Tuning a nanobody against a Myb-type protein

The starting design is a 120-residue nanobody that takes up no reliable position when modelled with its target, an HTH myb-type domain-containing protein from Glomeraceae. All structures and outcomes here come from computed complexes and assessments of their interfaces, not from measurements.

The target, possibly one domain of the full protein: MKKKFSPVVDSIIKRGMSKGDHQPRRFARISKCLPQYNPKQIRNRWREKLDPNLCHDPLSEREKQFIIQWISISKMKQKNDRISWVCLRHDLKTKFYITRPENVLKNYWYSRQRRLGEPAREGPSNKPAIPYLLNY

The starting nanobody: QLQLVESGGGLVQPGGSLRLSCEASGFTVDDYLMAWYRQAPGKQRELVAFIFGTYPIGYADSVKGRFTISRDNAKNTVYLQMNSLRPEDTAIYYCAKYNEFSYDGRGVYWGKGTPVTVSS

The two are predicted to dock like this:
Amino acid sequence: MKKKFSPVVDSIIKRGMSKGDHQPRRFARISKCLPQYNPKQIRNRWREKLDPNLCHDPLSEREKQFIIQWISISKMKQKNDRISWVCLRHDLKTKFYITRPENVLKNYWYSRQRRLGEPAREGPSNKPAIPYLLNY
Amino acid sequence: QLQLVESGGGLVQPGGSLRLSCEASGFTVDDYLMAWYRQAPGKQRELVAFIFGTYPIGYADSVKGRFTISRDNAKNTVYLQMNSLRPEDTAIYYCAKYNEFSYDGRGVYWGKGTPVTVSS
Repeated sequence: MKKKFSPVVDSIIKRGMSKGDHQPRRFARISKCLPQYNPKQIRNRWREKLDPNLCHDPLSEREKQFIIQWISISKMKQKNDRISWVCLRHDLKTKFYITRPENVLKNYWYSRQRRLGEPAREGPSNKPAIPYLLNY
Repeated sequence: QLQLVESGGGLVQPGGSLRLSCEASGFTVDDYLMAWYRQAPGKQRELVAFIFGTYPIGYADSVKGRFTISRDNAKNTVYLQMNSLRPEDTAIYYCAKYNEFSYDGRGVYWGKGTPVTVSS
């Protein structure tokens, strides 16, 4: 029972987004034209597929390095294993001026974690984040 | 070739100030987590401060409000402004670059250190 977005539906979303309304009102307004979709589903389609500002090229090595470090720091400072893909996307845009679909960031991270044989979560939260020693 | 060169250490009286510099080459400091560590005689090396992109800056509790980490991307340099210095701040201060972030500290590159002495 997965909802599919047809080219016709996508065209309706694209036209609605071109009108320059405040973002929350835009998705609610578009949803009235697409009764089988709620505003959150339309917002997700836009942010992941339809926004012309999205970059669909492969992630650069600089972006990959930033993602790894960002997630590691975020887990340590928040003392939990939850990852905010919205915040990561925002900070990545701030640094690189590139807007990425959140699913691209998520897929990269979990594919990397699976390849390395590491859990999706880091180990115990009380392990020191500080490398000490001792390159002398 | 990757290099970190610390400078700005020295002898200073309590209450004084110093600014440490860490000039990097072979990589761009804005792309990596950069940190200052210190090691007092007979003690383990401890984190002082870190900076990473637009992520909130972190400080050790013992230096909050007195030390400020910053970077100048045009000079590819990280700074540690140390104000209201105390004798317990006496240590060798090390600049650090993280290649790969892990709990056990693998992938950290260390500078040679710059000594700071706070004494009357």

Residues are numbered sequentially along each chain, not by an antibody scheme. Each trial changes the best nanobody so far, called the parent.

Problem: With Tyr32 to Asp in CDR1 and Tyr103 to Val in CDR3, does the binder become less sticky?

Solution: Yes, it is predicted to be less sticky, so the parent stays. Two loops each lose an aromatic ring, but neither design docks reliably, so contacts cannot explain the result.

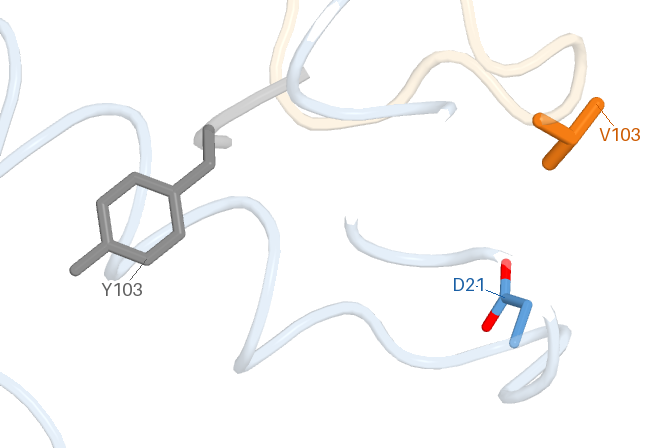
Tyr103 to Val near target Asp21, with the old binder laid onto the new pose, the old side chain gray, the new one orange and target residues blue. Each close-up shows one of several predicted models, with close polar atoms joined by dashes; a bond that most other predictions lack is treated as absent in the text.

Problem: Is the variant with Gly53 to Ser in CDR2 and Arg106 to Pro in CDR3 a stronger binder?

Solution: Yes, it is predicted to be stronger, and it becomes the parent. A defined pose appears, with Ser53 against target Phe66 and Pro106 making no lasting contact. Both changes restrict the backbone and may steady their loops, though neither can take sole credit.

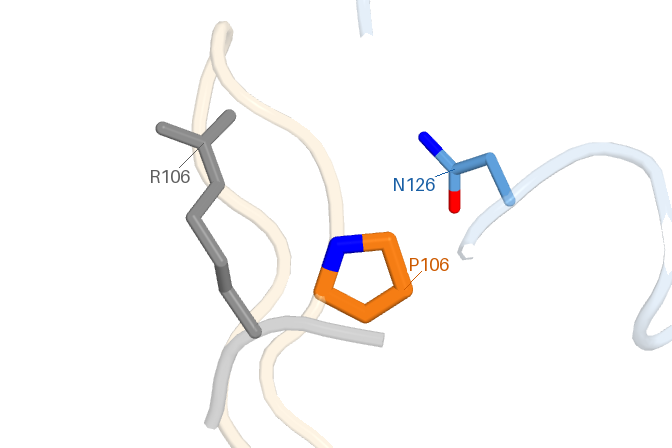
Arg106 to Pro, with target Asn126.

Problem: Predict the effect on complex formation of Tyr32 to Phe with Ser53 to Asp.

Solution: Complex formation is predicted to be strongly disfavored, and the parent stays. The defined pose disappears. Tyr32 touches and hydrogen-bonds to target Gln65 in the parent, and Phe lacks its hydroxyl. Asp53 brings a charge to where Ser meets target Phe66, probably a poor match for that nonpolar ring.

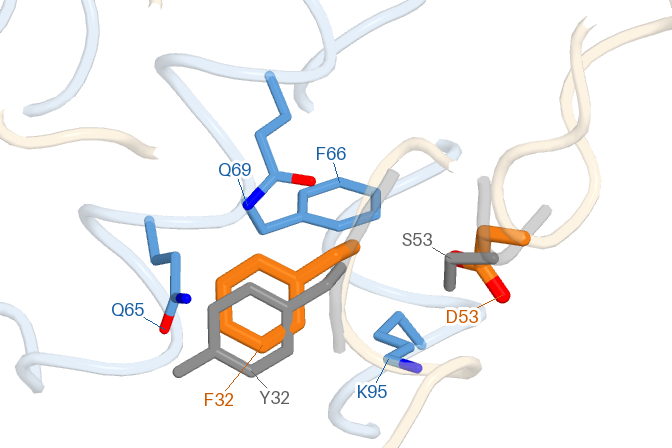
Ser53 to Asp and Tyr32 to Phe, with target Gln65, Phe66, Gln69 and Lys95.

Problem: Do Phe101 to Tyr and Pro106 to Arg, both in CDR3, render the binder less effective?

Solution: No, it is modelled as about equally effective, and the parent is kept. Phe101 rests on target Ile68, Gln69 and Ser72, with a backbone hydrogen bond to Arg112. In the shifted pose, Tyr101 only grazes Arg112 and binder Tyr103 leaves target Leu116. Position 106 has no steady partner either way. The contacts do not explain why these losses are tolerated.

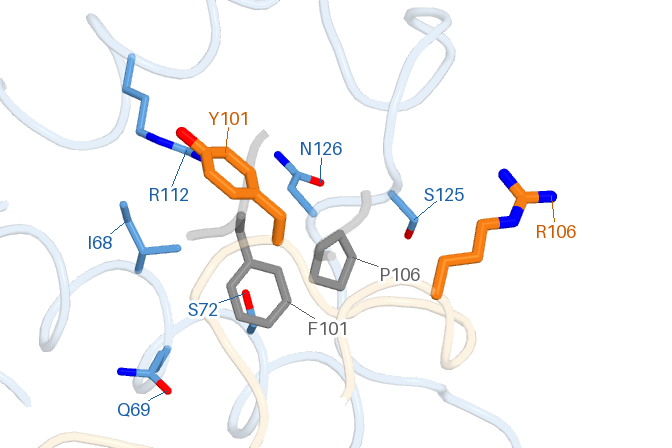
Phe101 to Tyr and Pro106 to Arg, with target Ile68, Gln69, Ser72, Arg112 and Asn126.

Problem: Evaluate Asp31 to Thr in CDR1 with Ser53 to Tyr: better binder, worse binder or equivalent?

Solution: A far worse binder is predicted, and both changes are dropped. The variant has no settled position. Thr cannot replace Asp31's salt bridges to target Arg62 and Lys95, and Tyr may be too bulky beside target Phe66.

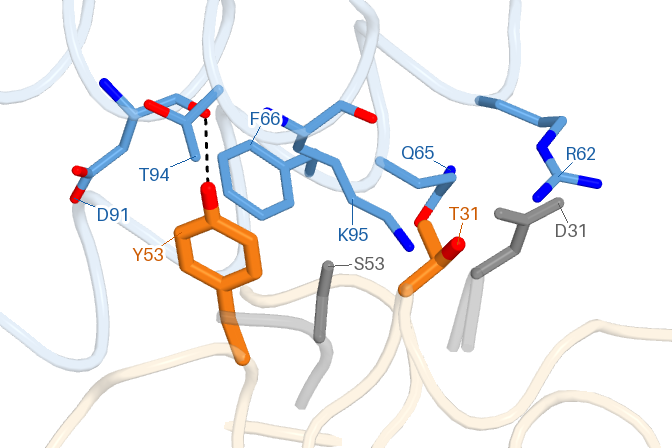
Asp31 to Thr and Ser53 to Tyr, with target Arg62, Gln65, Phe66 and Lys95.

Problem: With Asp30 to Thr in CDR1 and Gly105 to Pro in CDR3, does the binder lose stickiness?

Solution: Yes, it is computed to be much less sticky, so the parent stays. Reliable docking is lost. Asp30 holds target Lys95 through a backbone hydrogen bond and a salt bridge, which needs its charge. Gly105 has no steady contact, but Pro could distort its loop.

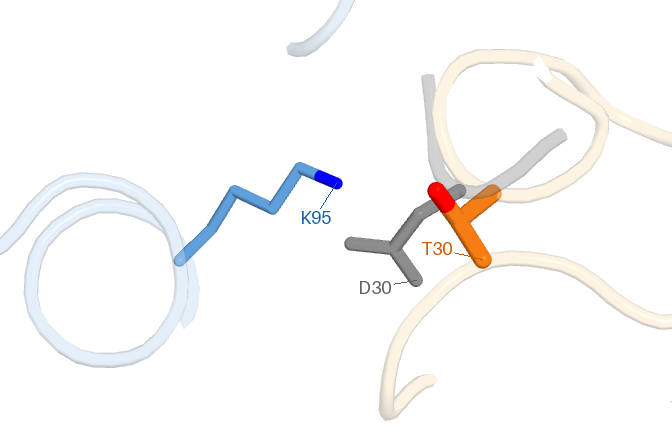
Asp30 to Thr, with target Lys95.

Problem: Do Asp31 to Leu and, in CDR2, Gly58 to Val make a stronger binder?

Solution: No, predicted binding is weaker, and neither change is kept. Again the pose becomes uncertain. Leu, like Thr, offers no charge to target Arg62 and Lys95, which suggests that patch prefers an acid. Val may also matter, adding bulk where Gly58 brushes target Tyr136.

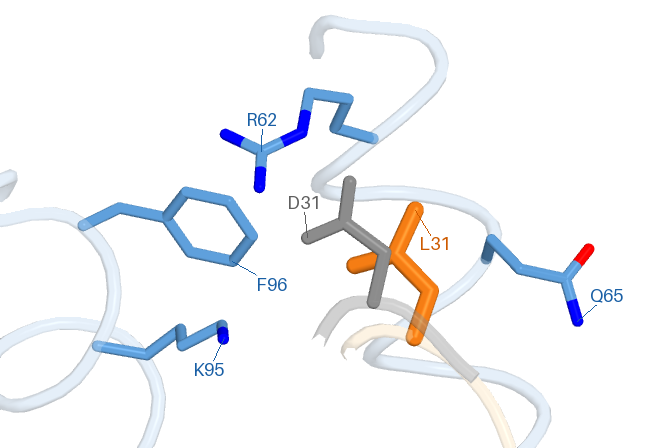
Asp31 to Leu, with target Arg62, Gln65, Lys95 and Phe96.

Problem: Predict how Tyr55 to Ser and Gly58 to Lys, both in CDR2, affect complex formation.

Solution: It is predicted to be disfavored, so the parent remains. Tyr55's ring lies across target Trp70, Ile73, Ser74 and Lys77, whereas little Ser finds no steady partner. Lys58 does rest on target Tyr136, but the pose shifts, parting binder Leu47 from target Leu133 and binder Thr54 from target Thr94.

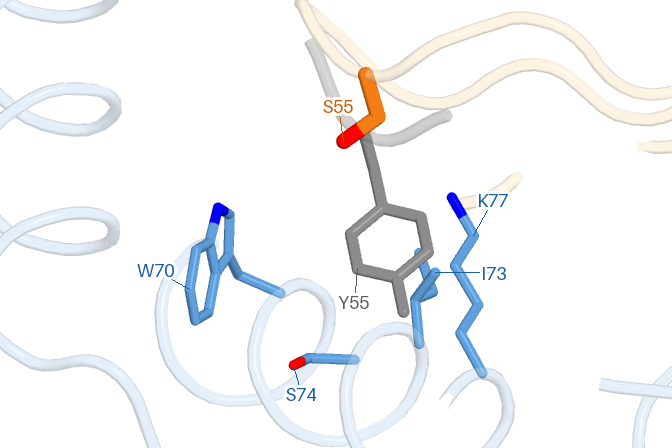
Tyr55 to Ser, with target Trp70, Ile73, Ser74 and Lys77.

Problem: Do Glu100 to Leu and Phe101 to Tyr in CDR3 make the binder less effective?

Solution: No, it is predicted to be more effective, and both changes carry forward. Where Glu100 has no stable contact, Leu meets target Gln69, Ile73 and Ile130, a largely greasy surface that plausibly suits it. Tyr101 keeps the backbone bond to target Arg112, lies along Lys64, Gln65 and Ile68, and hydrogen-bonds to Glu61. The shifted pose also brings binder Ser53 and Thr54 to target Lys95, and binder Tyr98 to target Ile130. Tyr101 brings no gain when paired with Arg106, so any benefit may depend on its neighbors.

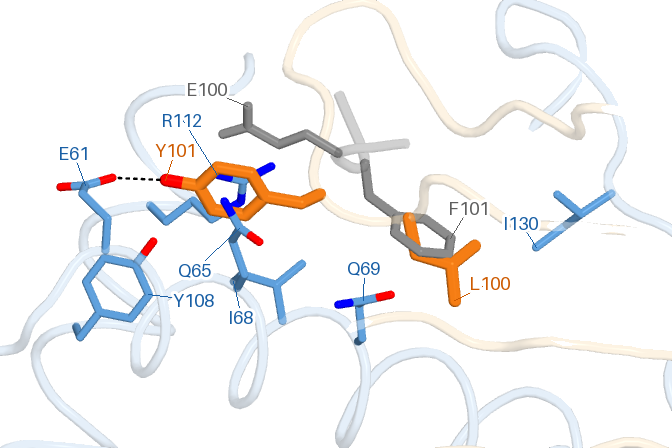
Glu100 to Leu and Phe101 to Tyr, with target Glu61, Ile68, Gln69, Arg112 and Ile130.

Problem: Evaluate Tyr32 to Phe with Tyr98 to Asn in CDR3: better, worse or equivalent?

Solution: About equivalent in the prediction, so the parent stays. Tyr32 now only skims target Gln65 and Gln69, so its hydroxyl may matter little. Asn98 trades packing on target Ile130 and Pro131 for a faint touch on Gln69, and binder Ser53 and Tyr103 also lose contacts. Why this costs so little is unclear.

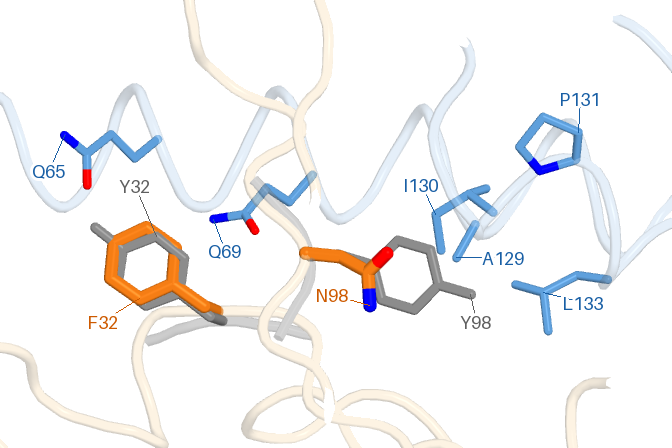
Tyr98 to Asn and Tyr32 to Phe, with target Gln65, Gln69, Ile130 and Pro131.

Problem: With Phe50 to Ile in CDR2 and Pro106 to Trp, does the binder become less sticky?

Solution: Yes, far less sticky in the model, and both changes are dropped. Phe50 spans target Ile73, Leu133 and Tyr136, while Ile meets Met76 instead. Trp106 exchanges target Pro128 for Ile130, Pro131 and Leu134, but binder Ser53 and Thr54 lose their hold on target Phe66, Asp91 and Thr94. The new packing apparently cannot make up for a loosened CDR2.

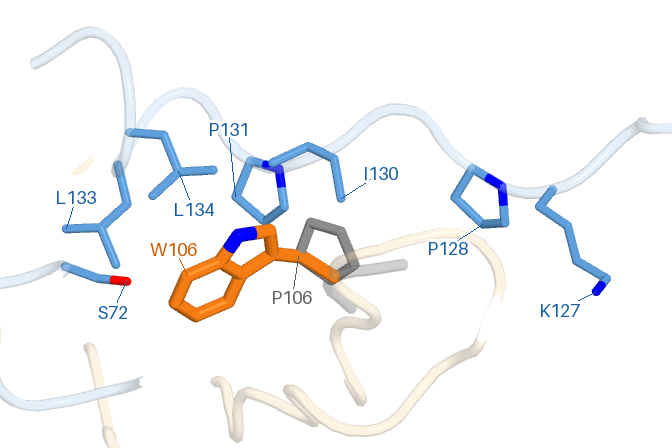
Pro106 to Trp, with target Pro128, Ile130, Pro131 and Leu134.

Problem: Is the variant with Ser53 to Gly and, in CDR3, Val108 to Trp a stronger binder?

Solution: No, it is predicted to be far weaker, so the parent holds. Gly gives up Ser53's contact with target Phe66 and its hydrogen bond to Lys95. Trp, despite its size, loses Val108's contact with target Pro131. The binder shifts and gains hydrogen bonds elsewhere, but its Thr54 releases target Asp91 and Lys95.

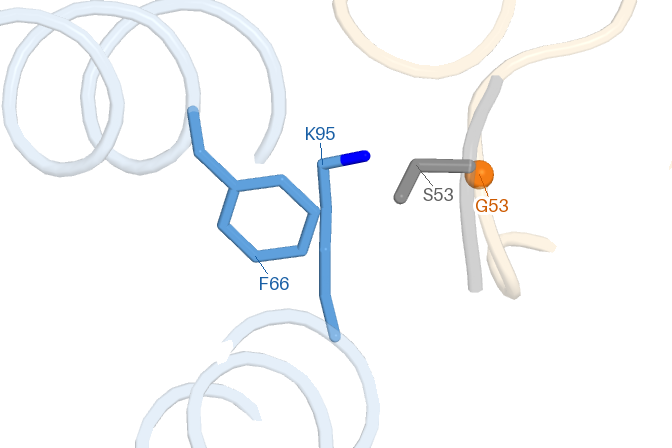
Ser53 to Gly, with target Phe66 and Lys95.

Problem: Predict the effect on complex formation of Tyr32 to Glu with Thr54 to Arg in CDR2.

Solution: It is predicted to be strongly disfavored, and the parent stays. No dependable pose remains. Thr54 hydrogen-bonds to the backbone of target Asp91 and nestles against Thr94 and Lys95, where a long, positive Arg could be crowded or repelled. Glu32 adds a charge at a lightly contacting position and may share the blame.

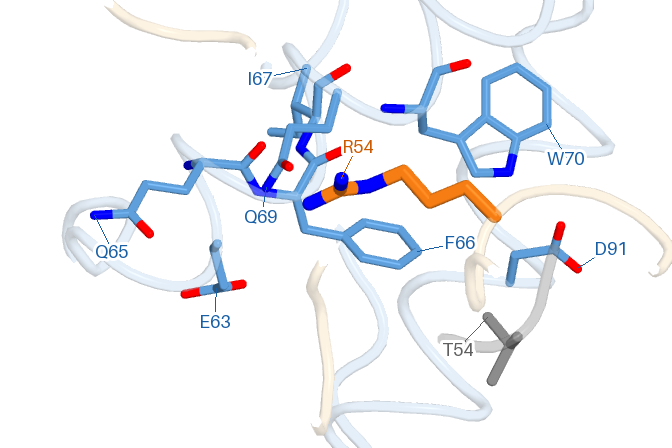
Thr54 to Arg, with the variant laid onto the parent's pose, near target Glu63, Phe66, Trp70 and Asp91.

Problem: Do Tyr98 to Glu and Tyr101 to Phe render the binder less effective?

Solution: Yes, it is computed to be far less effective, and neither change is kept. The pose shifts, and Phe101 retains target Gln65 and Ile68 but loses the hydrogen bonds to Glu61 and Arg112. Glu98 leaves target Ile130 and Pro131 and merely grazes Gln69 and Leu133. Since neutral Asn is tolerated here, charge near this nonpolar patch may be part of the cost.

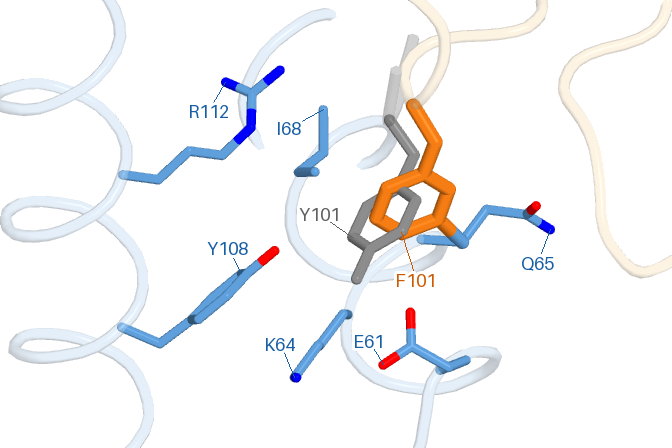
Tyr101 to Phe, with target Glu61, Lys64, Gln65, Ile68 and Arg112.

Problem: Evaluate Tyr98 to Ile with Tyr103 to Pro: better binder, worse binder or equivalent?

Solution: A better binder is predicted, and it becomes the parent. Ile98 sits on target Leu133 instead of Ile130 and Pro131. Pro103 keeps target Leu116 but gives up Tyr's hydrogen bonds to Arg112 and Arg115. Binder Leu100 gains a backbone bond to target Gln69, while binder Tyr55 and Tyr101 lose target Lys77 and Glu61 respectively. A snugger nonpolar fit and a stiffer loop may outweigh the losses.

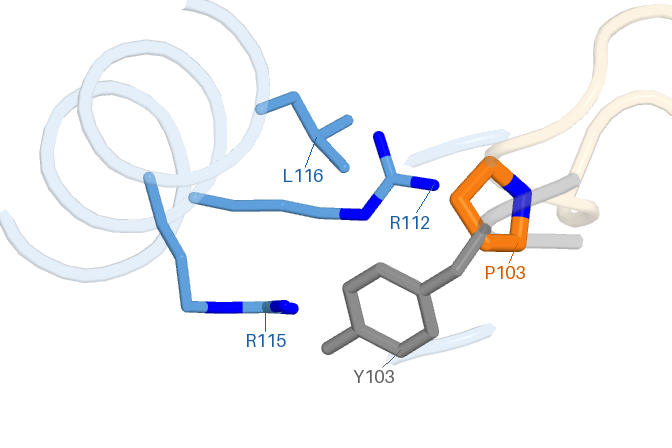
Tyr103 to Pro, with target Arg112, Arg115 and Leu116.

This last parent is the best design overall. It carries Gly53 to Ser, Tyr98 to Ile, Glu100 to Leu, Phe101 to Tyr, Tyr103 to Pro and Arg106 to Pro. It is predicted to bind far better than the start, with moderate confidence in the interface.

The final sequence: QLQLVESGGGLVQPGGSLRLSCEASGFTVDDYLMAWYRQAPGKQRELVAFIFSTYPIGYADSVKGRFTISRDNAKNTVYLQMNSLRPEDTAIYYCAKINLYSPDGPGVYWGKGTPVTVSS

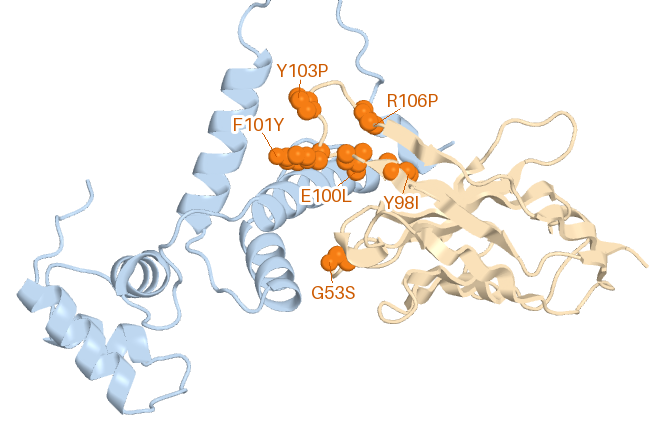
The whole final complex, with the target pale blue, the binder pale orange and side chains that differ from the start as orange spheres.

What does this target want? Because the changes come in pairs, preferences at single positions are inferences. In CDR1, the predictions favor acidic Asp30 and Asp31 facing the basic patch of target Arg62 and Lys95. In CDR2, they favor aromatic Phe50, Phe52 and Tyr55 along the target helix around Trp70 and Ile73, with small, hydroxyl-bearing Ser53 and Thr54 beside target Phe66, Asp91 and Lys95.

In CDR3, they favor nonpolar Ile98 and Leu100 against target Leu133 and Ile73, Tyr101 along target Gln65 and Ile68, and compact Pro103 and Pro106 on target Leu116 and Ile130. Framework Tyr37 and Leu47 hold the target's C-terminal end.

The predictions argue against removing the CDR1 acids, shrinking the rings at binder positions 50 and 55, or putting bulk or charge at 53 and 54. Charge at 98 and Trp at 106 or 108 are also suspect. Above all, they favor CDR3 packing that leaves the CDR2 hold intact.